# An antibody Fv against a RAMA domain-containing protein

Our starting design is an antibody Fv, modelled with loops from both chains resting against a RAMA domain-containing protein from Bacillales. Every structure and outcome we will see comes from computation, and none from a laboratory measurement.

Here is the target: MDKSLSLTVKRSKGGTRRTLPKIDAMLDWGVVKEGDIIVAKDRGNEGVLQANGNILADDKELSLQAWLKEIYGWSSVQTYVFAIHKQSGKSLSAIREEYMEHQAKDVSNNL

And here is the starting design, numbered sequentially along each chain: VH: EVQLLESGGGLVQPGGSLRLSCAASGFTLSDAYMAWVRQAPGKGLEWVSLLTMYLGKPYYADSVKGRFTISRDNSKNTLFLQMNRLRVEDTAVYFCVRDDDDDDELDILWGRGTLVTVSS VL: DIQMTQSPSTLSASVGDRVTMTCRASQTIYNALAWYQQKPGKAPKLLIYQASNLQSGIPSRFSGSGSGTEFTLTISSLQPDDVATYYCQQYFRPDTFGLGTKVEIK

Modelled complex:
């Protein structure tokens, strides 16, 4: 599983980003959608992904990171590893990495 | 300017109690994740407790569960650590820490620390 | 709990030397690793986060590498100001710190 949090993934755009794309990019890509259920890994807490990338849980709306930090505390958050997309059973990190690898291969094939 | 200033450390006998205070300035304490980290003399760092920002949930290391209580007073912009049934092993410098973590950047603010000595 | 093993416990080198220290996790922590510098009587200072990202204001002679279970902090040219103890911290699950590597000038 050495790909799930790779920070060496390069985008096909004209520059190298130092951080990985966030949930708003993933919504734009269509790899996740408003209404999808996000599960906190190993804890089972669930929340509903909103169009703005926040999580609605227990009548409160928090950012994805804040929602997970409340569940795990300060020391436990690798946000995209611990956010499980219920419908696919994959972490948001895995979903993001798979998409970015396909984009990187497409750029490499066109050079 | 953002600062954290701990106080309330001192010498106490085993079985005793102390309350540490951490005064925050330059930010609203309830808008941050706040933690206590300790360091025994000549030893490494040990996470002790955390209070979450939105829900105010406390978390504790196993070594202090049931003996220590983290809390805050928003009107005084102050974090507390109530330490009961103190042991010699609790002897350490206690740091107040603000955690401003996100996936893009980790930004941690440390106080200067306050020394707690548990000795008979 | 995830155990963090740092090595060596003490490292002596000359000014200008390239120095390397390691941190090993008992299970994968992906890239959720931070490196801190601490001088006696001071609070720790964050150097590196996410295994390899240099914190703002930290000299470029510091670099981090690794992922999964094995991580390295490198000082490309040791300076007198770098005499300190260096700690790794995993933040993948409840935080744990390594025991530190003390760096000295010989």
């Amino acid at each position: 599983m050495d790909k799930s949090l790779s920070l060496t993934v390069k985008r096909s755009k004209g520059g190298t980003r130092r951080t990985l794309p966030k949930i708003d990019a993933m919504l734009d890509w269509g790899v996740v959608k408003e209404g999808d259920i996000i599960v906190a890994k190993d804890r089972g807490n669930e929340g509903v992904l909103q169009a703005n990338g926040n999580i609605l849980a227990d009548d409160k709306e928090l950012s994805l990171q804040a929602w997970l930090k409340e569940i795990y505390g300060w020391s436990s958050v690798q946000t995209y590893v611990f956010a499980i997309h219920k419908q696919s059973g994959k972490s948001l990190s895995a979903i993001r990495e798979e998409y970015m690898e396909h984009q990187a291969k497409d750029v490499s094939n066109n050079l | 300017e953002v600062q954290l200033l701990e106080s309330g450390g001192g010498l106490v006998q085993p079985g005793g109690s102390l309350r540490l205070s951490c005064a925050a300035s330059g930010f609203t304490l309830s808008d941050a994740y706040m933690a206590w980290v300790r360091q025994a003399p000549g030893k490494g760092l040990e996470w002790v407790s955390l209070l979450t920002m939105y829900l105010g949930k406390p978390y504790y290391a196993d070594s202090v569960k049931g003996r220590f209580t983290i809390s805050r007073d928003n009107s005084k912009n102050t974090l507390f650590l109530q330490m009961n049934r103190l042991r010699v092993e609790d002897t350490a410098v206690y740091f107040c820490v603000r955690d401003d973590d996100d996936d893009d950047e980790l930004d941690i603010l440390w106080g200067r620390g306050t020394l707690v000595t548990v000795s008979s | 709990d995830i155990q963090m093993t740092q090595s060596p416990s003490t490292l002596s080198a000359s000014v200008g030397d390239r120095v390397t220290m390691t941190c090993r996790a008992s299970q994968t922590i992906y890239n959720a690793l931070a490196w801190y510098q601490q001088k006696p009587g001071k609070a720790p200072k964050l150097l590196i986060y996410q295994a390899s990202n240099l914190q703002s204001g930290i000299p470029s002679r510091f670099s981090g590498s690794g992922s999964g279970t094995e991580f390295t902090l490198t000082i490309s040219s040791l300076q007198p100001d770098d005499v300190a103890t260096y700690y790794c911290q995993q933040y993948f699950r409840p935080d744990t710190f390594g025991l530190g590597t003390k760096v000295e000038i010989k």

The heavy-chain CDR-H2 loop wraps around the target's Glu70, which sits in a helix. The acidic CDR-H3 reaches toward the target's Thr19, Lys22 and Lys69. The light chain meets the target at Trp74, Gln78, Val81 and Phe82, and forms a salt bridge with its Asp42. We compare each variant with the baseline, meaning the best design so far.

## Threonine in place of heavy-chain Asp104

We begin in CDR-H3, where Asp104 lies against the target's Thr19 and hydrogen-bonds to it. With threonine here, the variant ranks worse. It has no reliable placement on the target, so we cannot read its contacts. Losing a negative charge near the target's Lys22 is one plausible cost.

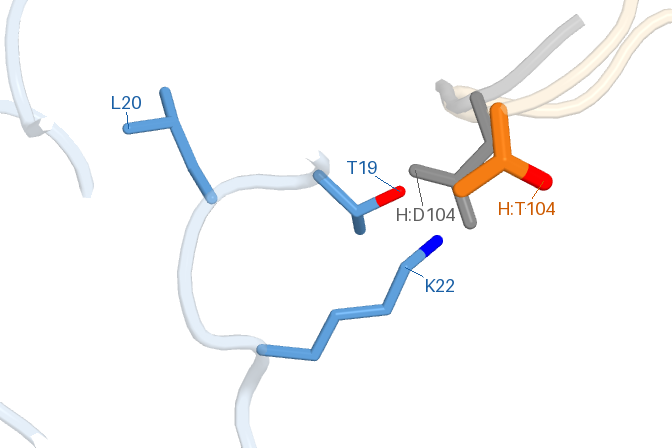
Threonine in place of heavy-chain Asp104 near the target's Thr19, Leu20 and Lys22, with the old side chain in gray, the new in orange and the target in blue. The close-ups each come from a single predicted structure, whose polar contacts are dashed; the discussion ignores those that don't recur across predictions.

## Phenylalanine in place of heavy-chain Leu55

Leu55, in CDR-H2, touches the target's Lys60 and Glu70, and its backbone hydrogen-bonds to Glu70. Phenylalanine ranks about level, and we keep leucine. The pose shifts, and the ring adds the target's Leu62 to those contacts. The backbone bond survives, which may explain why either hydrophobic residue serves.

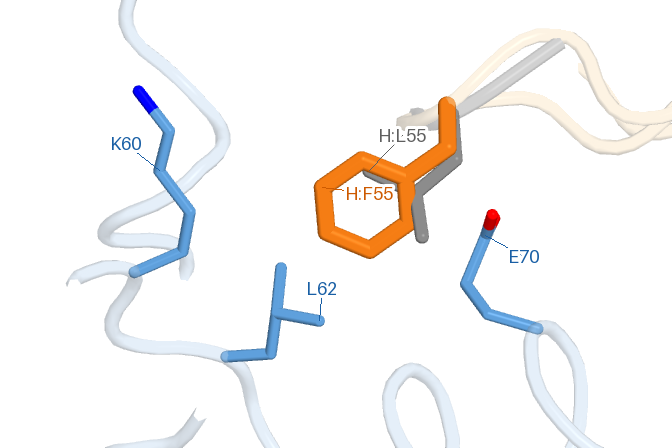
Phenylalanine in place of heavy-chain Leu55 by the target's Lys60, Leu62 and Glu70, with the old binder overlaid on the new pose.

## Isoleucine in place of heavy-chain Thr52

In the same loop, Thr52 rests against the target's Glu70 and hydrogen-bonds to it. Isoleucine underperforms in silico, and the pose becomes uncertain. It branches as threonine does but is larger and has no hydroxyl, so it probably crowds the carboxylate while depriving it of a partner.

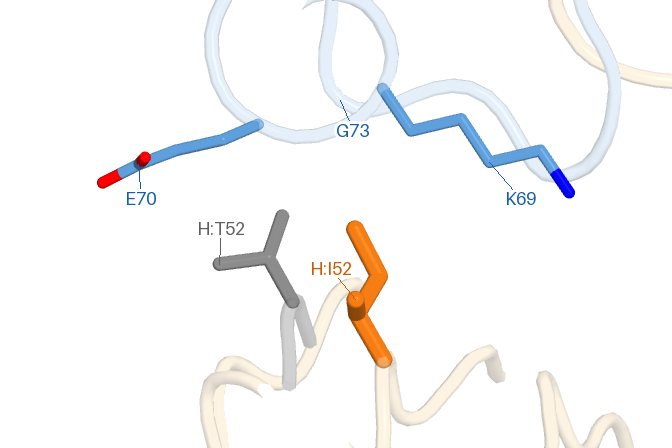
Isoleucine in place of heavy-chain Thr52 near the target's Lys69, Glu70 and Gly73.

## Asparagine in place of heavy-chain Asp101

Back in CDR-H3, Asp101 hydrogen-bonds through its backbone to the target's Gln65. Asparagine ranks better and enters the baseline. It now bonds to the backbone of the target's Ser75 and lies against Ser76. An amide can donate hydrogen bonds where a carboxylate only accepts them, which may suit this target loop.

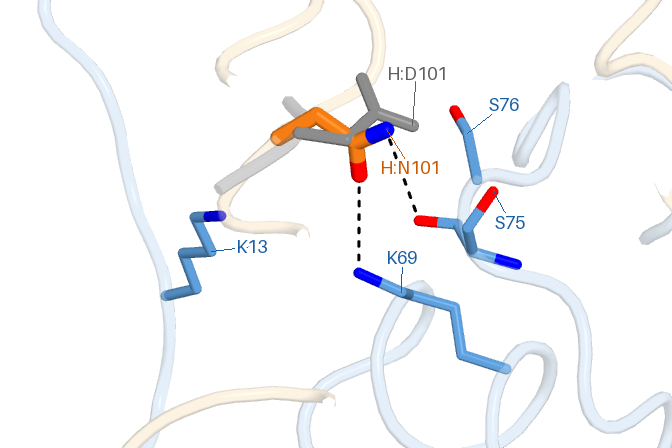
Asparagine in place of heavy-chain Asp101 among the target's Lys13, Lys69, Ser75 and Ser76, with the old binder overlaid on the new pose.

## Leucine in place of heavy-chain Tyr54

Tyr54, in CDR-H2, covers the target's Leu7, Leu62, Ala66 and Glu70, with a backbone hydrogen bond to Glu70. The leucine variant ranks worse and yields no trustworthy pose. Hydrophobic character alone seems insufficient, perhaps because it takes a broad ring to span this patch.

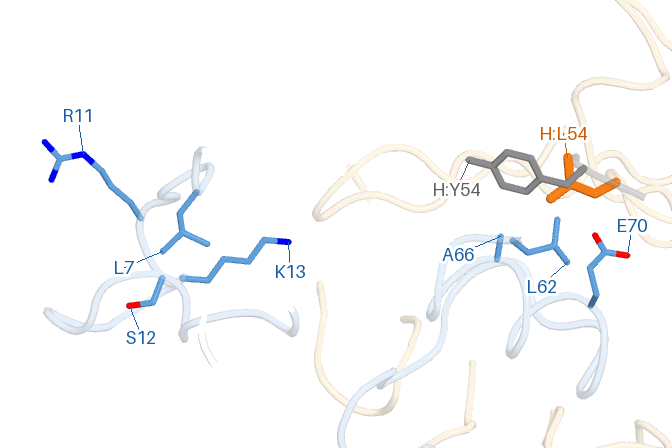
Leucine in place of heavy-chain Tyr54, with target residues including Leu7, Leu62, Ala66 and Glu70.

## Glutamate in place of heavy-chain Asp99

In the current baseline, Asp99 of CDR-H3 touches and hydrogen-bonds to the target's Ser75. Glutamate, one carbon longer, underperforms in silico. Both interactions persist, so the contacts do not explain the drop.

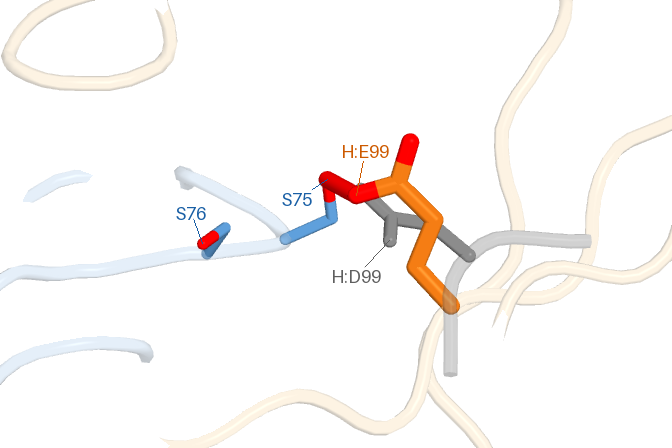
Glutamate in place of heavy-chain Asp99 beside the target's Ser75 and Ser76.

## Arginine in place of heavy-chain Met53, threonine in place of heavy-chain Asp102, tyrosine in place of light-chain Phe92

Now three substitutions arrive together. Heavy-chain Met53 and Asp102 only graze the target's Glu70 and Gln65, respectively, while light-chain Phe92, in CDR-L3, lies against its Gln78, Val81 and Phe82. With arginine, threonine and tyrosine in those places, the variant outperforms the baseline in silico, and we carry all three forward.

Arg53 makes a backbone hydrogen bond to Glu70, Thr102 still just brushes Gln65, and Tyr92 keeps Val81 and Phe82. Heavy-chain Asp99 loses its bond to the target's Ser75. We cannot assign credit from this variant alone.

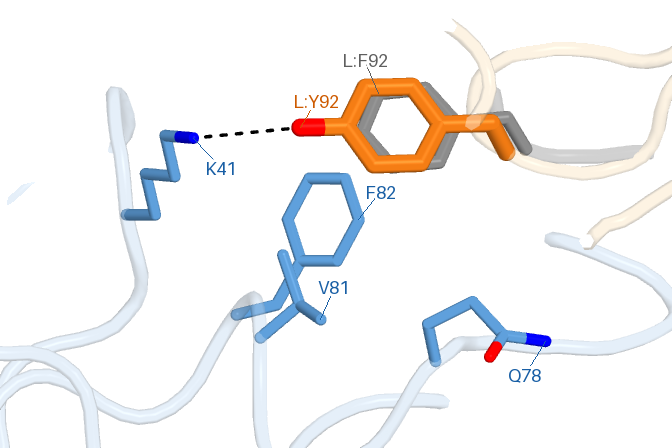
Tyrosine in place of light-chain Phe92 near the target's Lys41, Gln78, Val81 and Phe82.

## Isoleucine in place of light-chain Asn53

Asn53, in CDR-L2, makes only glancing contact with the target's Thr16. Isoleucine leaves the ranking essentially unchanged, so asparagine stays. The new side chain skims the target's Arg18, and heavy-chain Asp99 regains its bond to Ser75. Neither residue appears to bury enough surface to matter.

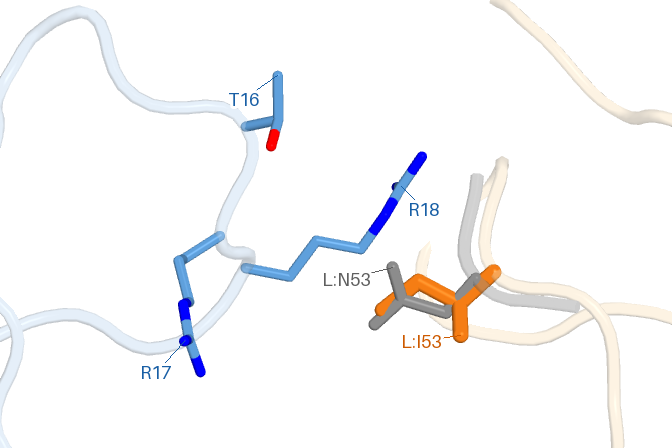
Isoleucine in place of light-chain Asn53 near the target's Thr16, Arg17 and Arg18.

## Asparagine in place of heavy-chain Tyr54

We return to Tyr54, now lying over the target's Leu62, Ala66 and Glu70. Asparagine ranks worse. It keeps Leu62, Glu70 and the backbone bond, but loses Ala66. Heavy-chain Tyr33 and Arg53 also lose interactions with Glu70, and light-chain Tyr92 leaves Val81; new heavy-chain contacts with the target's Ser75 do not compensate. As with leucine, the likely problem is the missing ring.

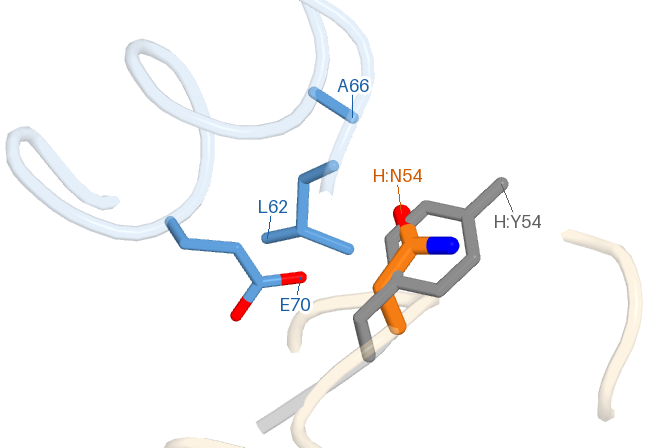
Asparagine in place of heavy-chain Tyr54 by the target's Leu62, Ala66 and Glu70.

## Glutamate in place of light-chain Arg93

Arg93, in CDR-L3, forms a salt bridge with the target's Asp42 and leans on Trp74. Reversing the charge with glutamate gives about the same ranking, and arginine remains. The bridge goes, but glutamate touches both Trp74 and Phe82. In this baseline, the bridge seems dispensable.

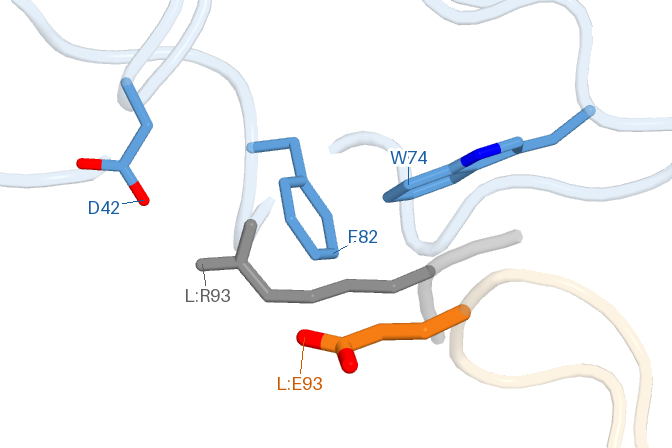
Glutamate in place of light-chain Arg93 near the target's Asp42, Trp74 and Phe82.

## Aspartate in place of light-chain Tyr30

Tyr30, in CDR-L1, by now only brushes the target's Val81. Aspartate ranks on a par with it and is not adopted. It makes no lasting contact, the pose shifts, and heavy-chain Asp99 bonds to the target's Ser75 again. This peripheral ring probably contributes little.

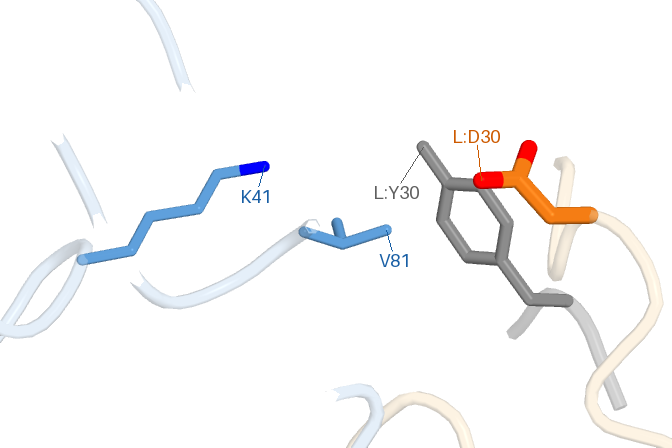
Aspartate in place of light-chain Tyr30 near the target's Lys41 and Val81.

## Valine in place of heavy-chain Leu106

Leu106, in CDR-H3, scarcely reaches the target's Ser76. Shortening it to valine makes no real difference, so the baseline stands. Valine has no persistent target contact, and heavy-chain Asn101 slips off Ser76, suggesting that neither touch matters much.

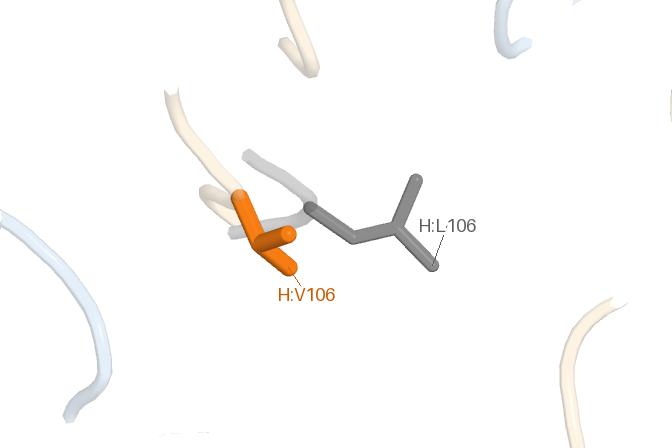
Valine in place of heavy-chain Leu106, with the old binder overlaid on the new pose and no target residue close enough to draw.

## Histidine in place of heavy-chain Thr52

Thr52 still sits against the target's Glu70 and hydrogen-bonds to it. Histidine ranks far worse, with no dependable pose. It can donate a hydrogen bond, but its ring is probably too bulky here. Taken with isoleucine, this points to a need for something small and polar.

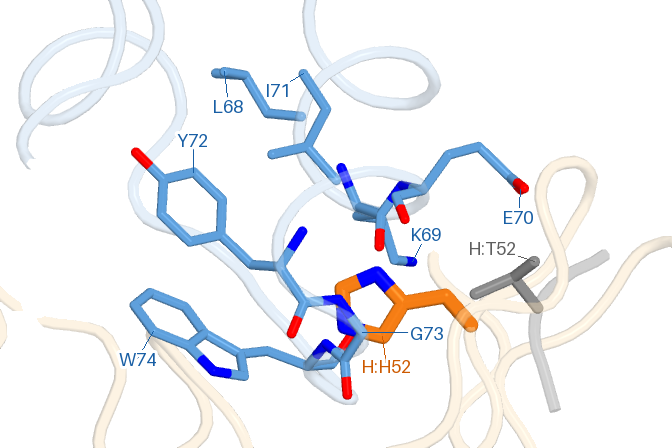
Histidine in place of heavy-chain Thr52 near the target's Leu68 through Trp74, with the variant overlaid on the earlier design's pose.

## Arginine in place of heavy-chain Thr52, lysine in place of heavy-chain Asp99, glutamine in place of light-chain Pro94

Here heavy-chain Thr52, bonded to the target's Glu70, becomes arginine. Heavy-chain Asp99, against the target's Ser75, becomes lysine, and light-chain Pro94, against its Trp74, becomes glutamine. The combination underperforms in silico by a wide margin, and its placement is unreliable. Our earlier results at position 52 make the bulky arginine a suspect, but this variant cannot separate the three.

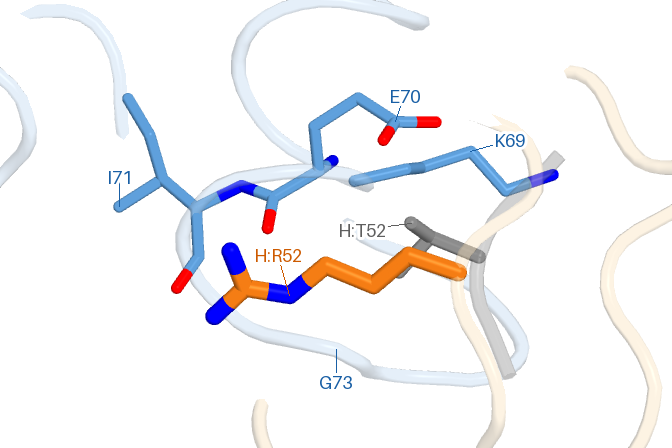
Arginine in place of heavy-chain Thr52 near the target's Lys69, Glu70, Ile71 and Gly73, with the variant overlaid on the earlier design's pose.

## Phenylalanine in place of light-chain Tyr92

Tyr92 touches the target's Val81 and Phe82. Restoring the original phenylalanine ranks about the same, and we keep tyrosine. Phenylalanine holds both contacts and recovers Gln78. The hydroxyl seems unimportant, so the earlier three-part gain probably comes from heavy-chain Arg53, Thr102 or both.

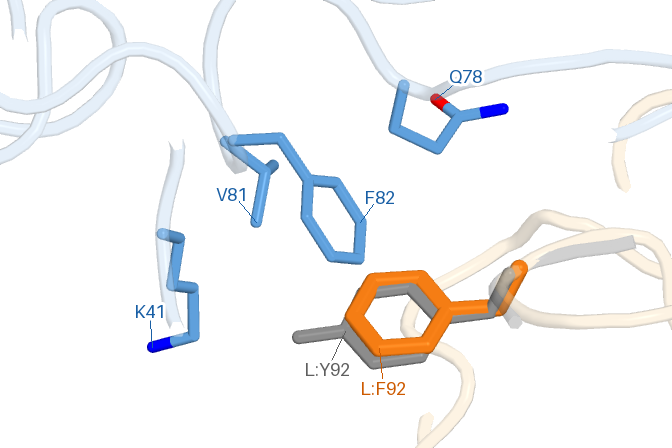
Phenylalanine in place of light-chain Tyr92 near the target's Lys41, Gln78, Val81 and Phe82.

## Histidine in place of heavy-chain Asp99

At this stage, Asp99 rests against the target's Ser75 without a hydrogen bond. Histidine ranks better, giving us a new baseline. It too rests on Ser75, while heavy-chain Asp104 gains contact with the target's Thr19. Removing a charge from this very acidic loop may help it settle, though the contacts say little.

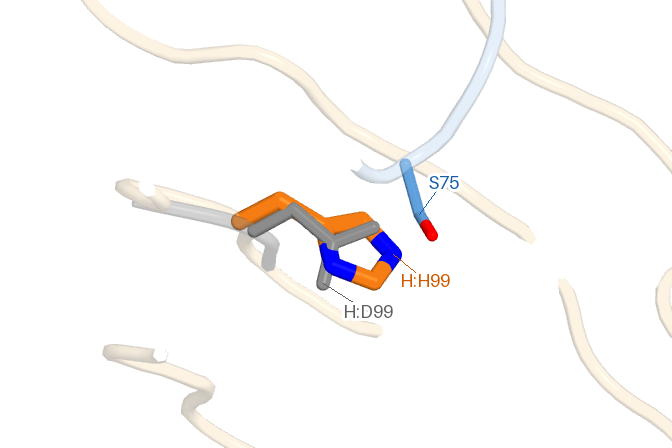
Histidine in place of heavy-chain Asp99 beside the target's Ser75.

## Lysine in place of light-chain Pro94

Pro94, in CDR-L3, lies against the target's Trp74. Lysine outperforms it in silico and is carried forward. The contact partner is unchanged, so the reason is unclear. Lysine may free the backbone, or lay its long, positively charged side chain favorably along the aromatic ring.

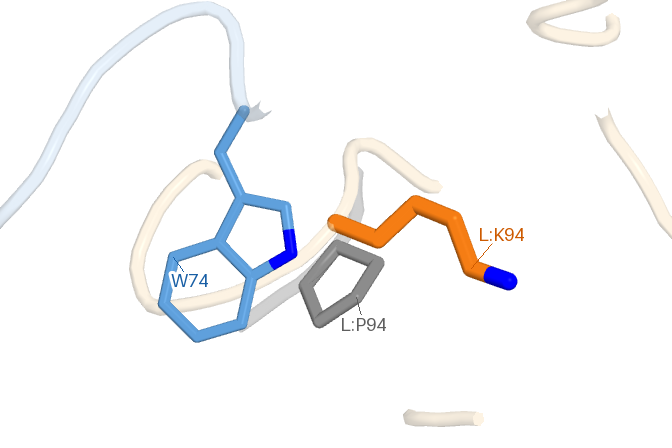
Lysine in place of light-chain Pro94 beside the target's Trp74.

## Leucine in place of light-chain Arg93

Next door, Arg93 bridges to the target's Asp42, touches Trp74 and Phe82, and sits near the like-charged Lys41. The leucine variant ranks far worse, so arginine stays. Leucine keeps both aromatic contacts but loses the bridge. Heavy-chain Asp104 also loses a salt bridge to the target's Lys22, and light-chain Tyr49 a hydrogen bond to Arg17, although heavy-chain Asn101 regains Ser76.

Remember that glutamate gave up the Asp42 bridge without penalty. Perhaps this position needs a polar tip, or the newer baseline depends more on arginine.

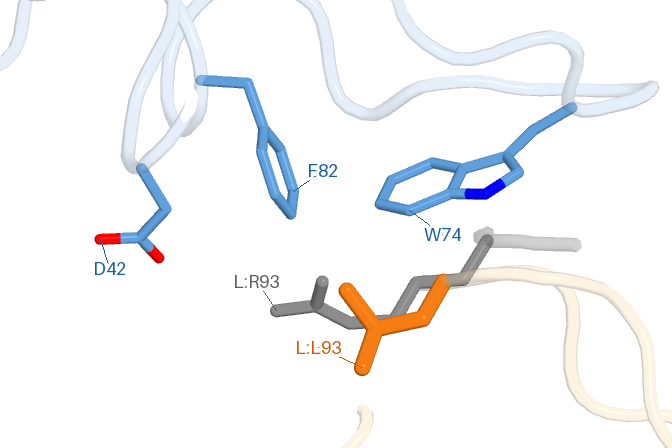
Leucine in place of light-chain Arg93 near the target's Asp42, Trp74 and Phe82.

## The resulting design

Our best design is the light-chain Lys94 variant, which also carries light-chain Tyr92 and heavy-chain Arg53, His99, Asn101 and Thr102. It ranks far better than the start, and its interface is predicted with confidence.

Here is its sequence: VH: EVQLLESGGGLVQPGGSLRLSCAASGFTLSDAYMAWVRQAPGKGLEWVSLLTRYLGKPYYADSVKGRFTISRDNSKNTLFLQMNRLRVEDTAVYFCVRHDNTDDELDILWGRGTLVTVSS VL: DIQMTQSPSTLSASVGDRVTMTCRASQTIYNALAWYQQKPGKAPKLLIYQASNLQSGIPSRFSGSGSGTEFTLTISSLQPDDVATYYCQQYYRKDTFGLGTKVEIK

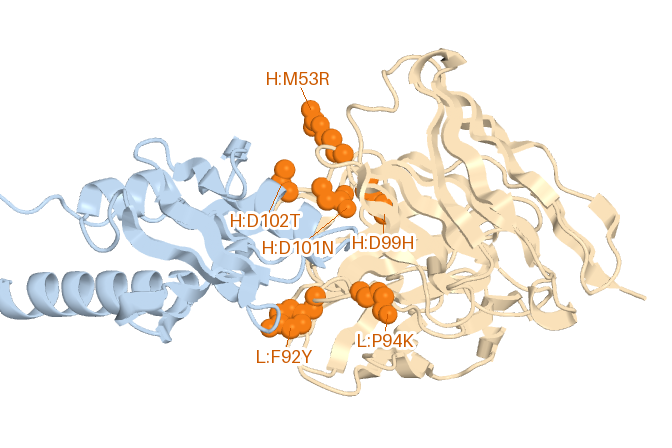
The whole final complex, with the target in pale blue, the binder in pale orange and side chains that differ from the start as orange spheres.

## What this target wants from a binder

Above all, the predictions favor surrounding the target's Glu70 with hydrogen bonds, from heavy-chain Tyr33, Thr52 and the CDR-H2 backbone. Heavy-chain position 52 appears to need a small hydroxyl side chain, and position 54 a broad ring over the target's Leu62 and Ala66. Position 55 accepts leucine or phenylalanine.

In CDR-H3, they favor histidine at 99 and asparagine at 101, both facing the target's Ser75. Acids belong farther along, where Asp104 and Glu105 pair with the target's Lys22 and Arg17. On the light chain, they favor an aromatic at 92 against the target's Val81 and Phe82, then a long polar residue at 93 and lysine at 94 against its Trp74.

The substitutions they disfavor are bulk at heavy-chain 52, loss of the ring at 54, glutamate at 99, threonine at 104 and leucine at light-chain 93. Whether any of these designs really binds remains a question for experiment.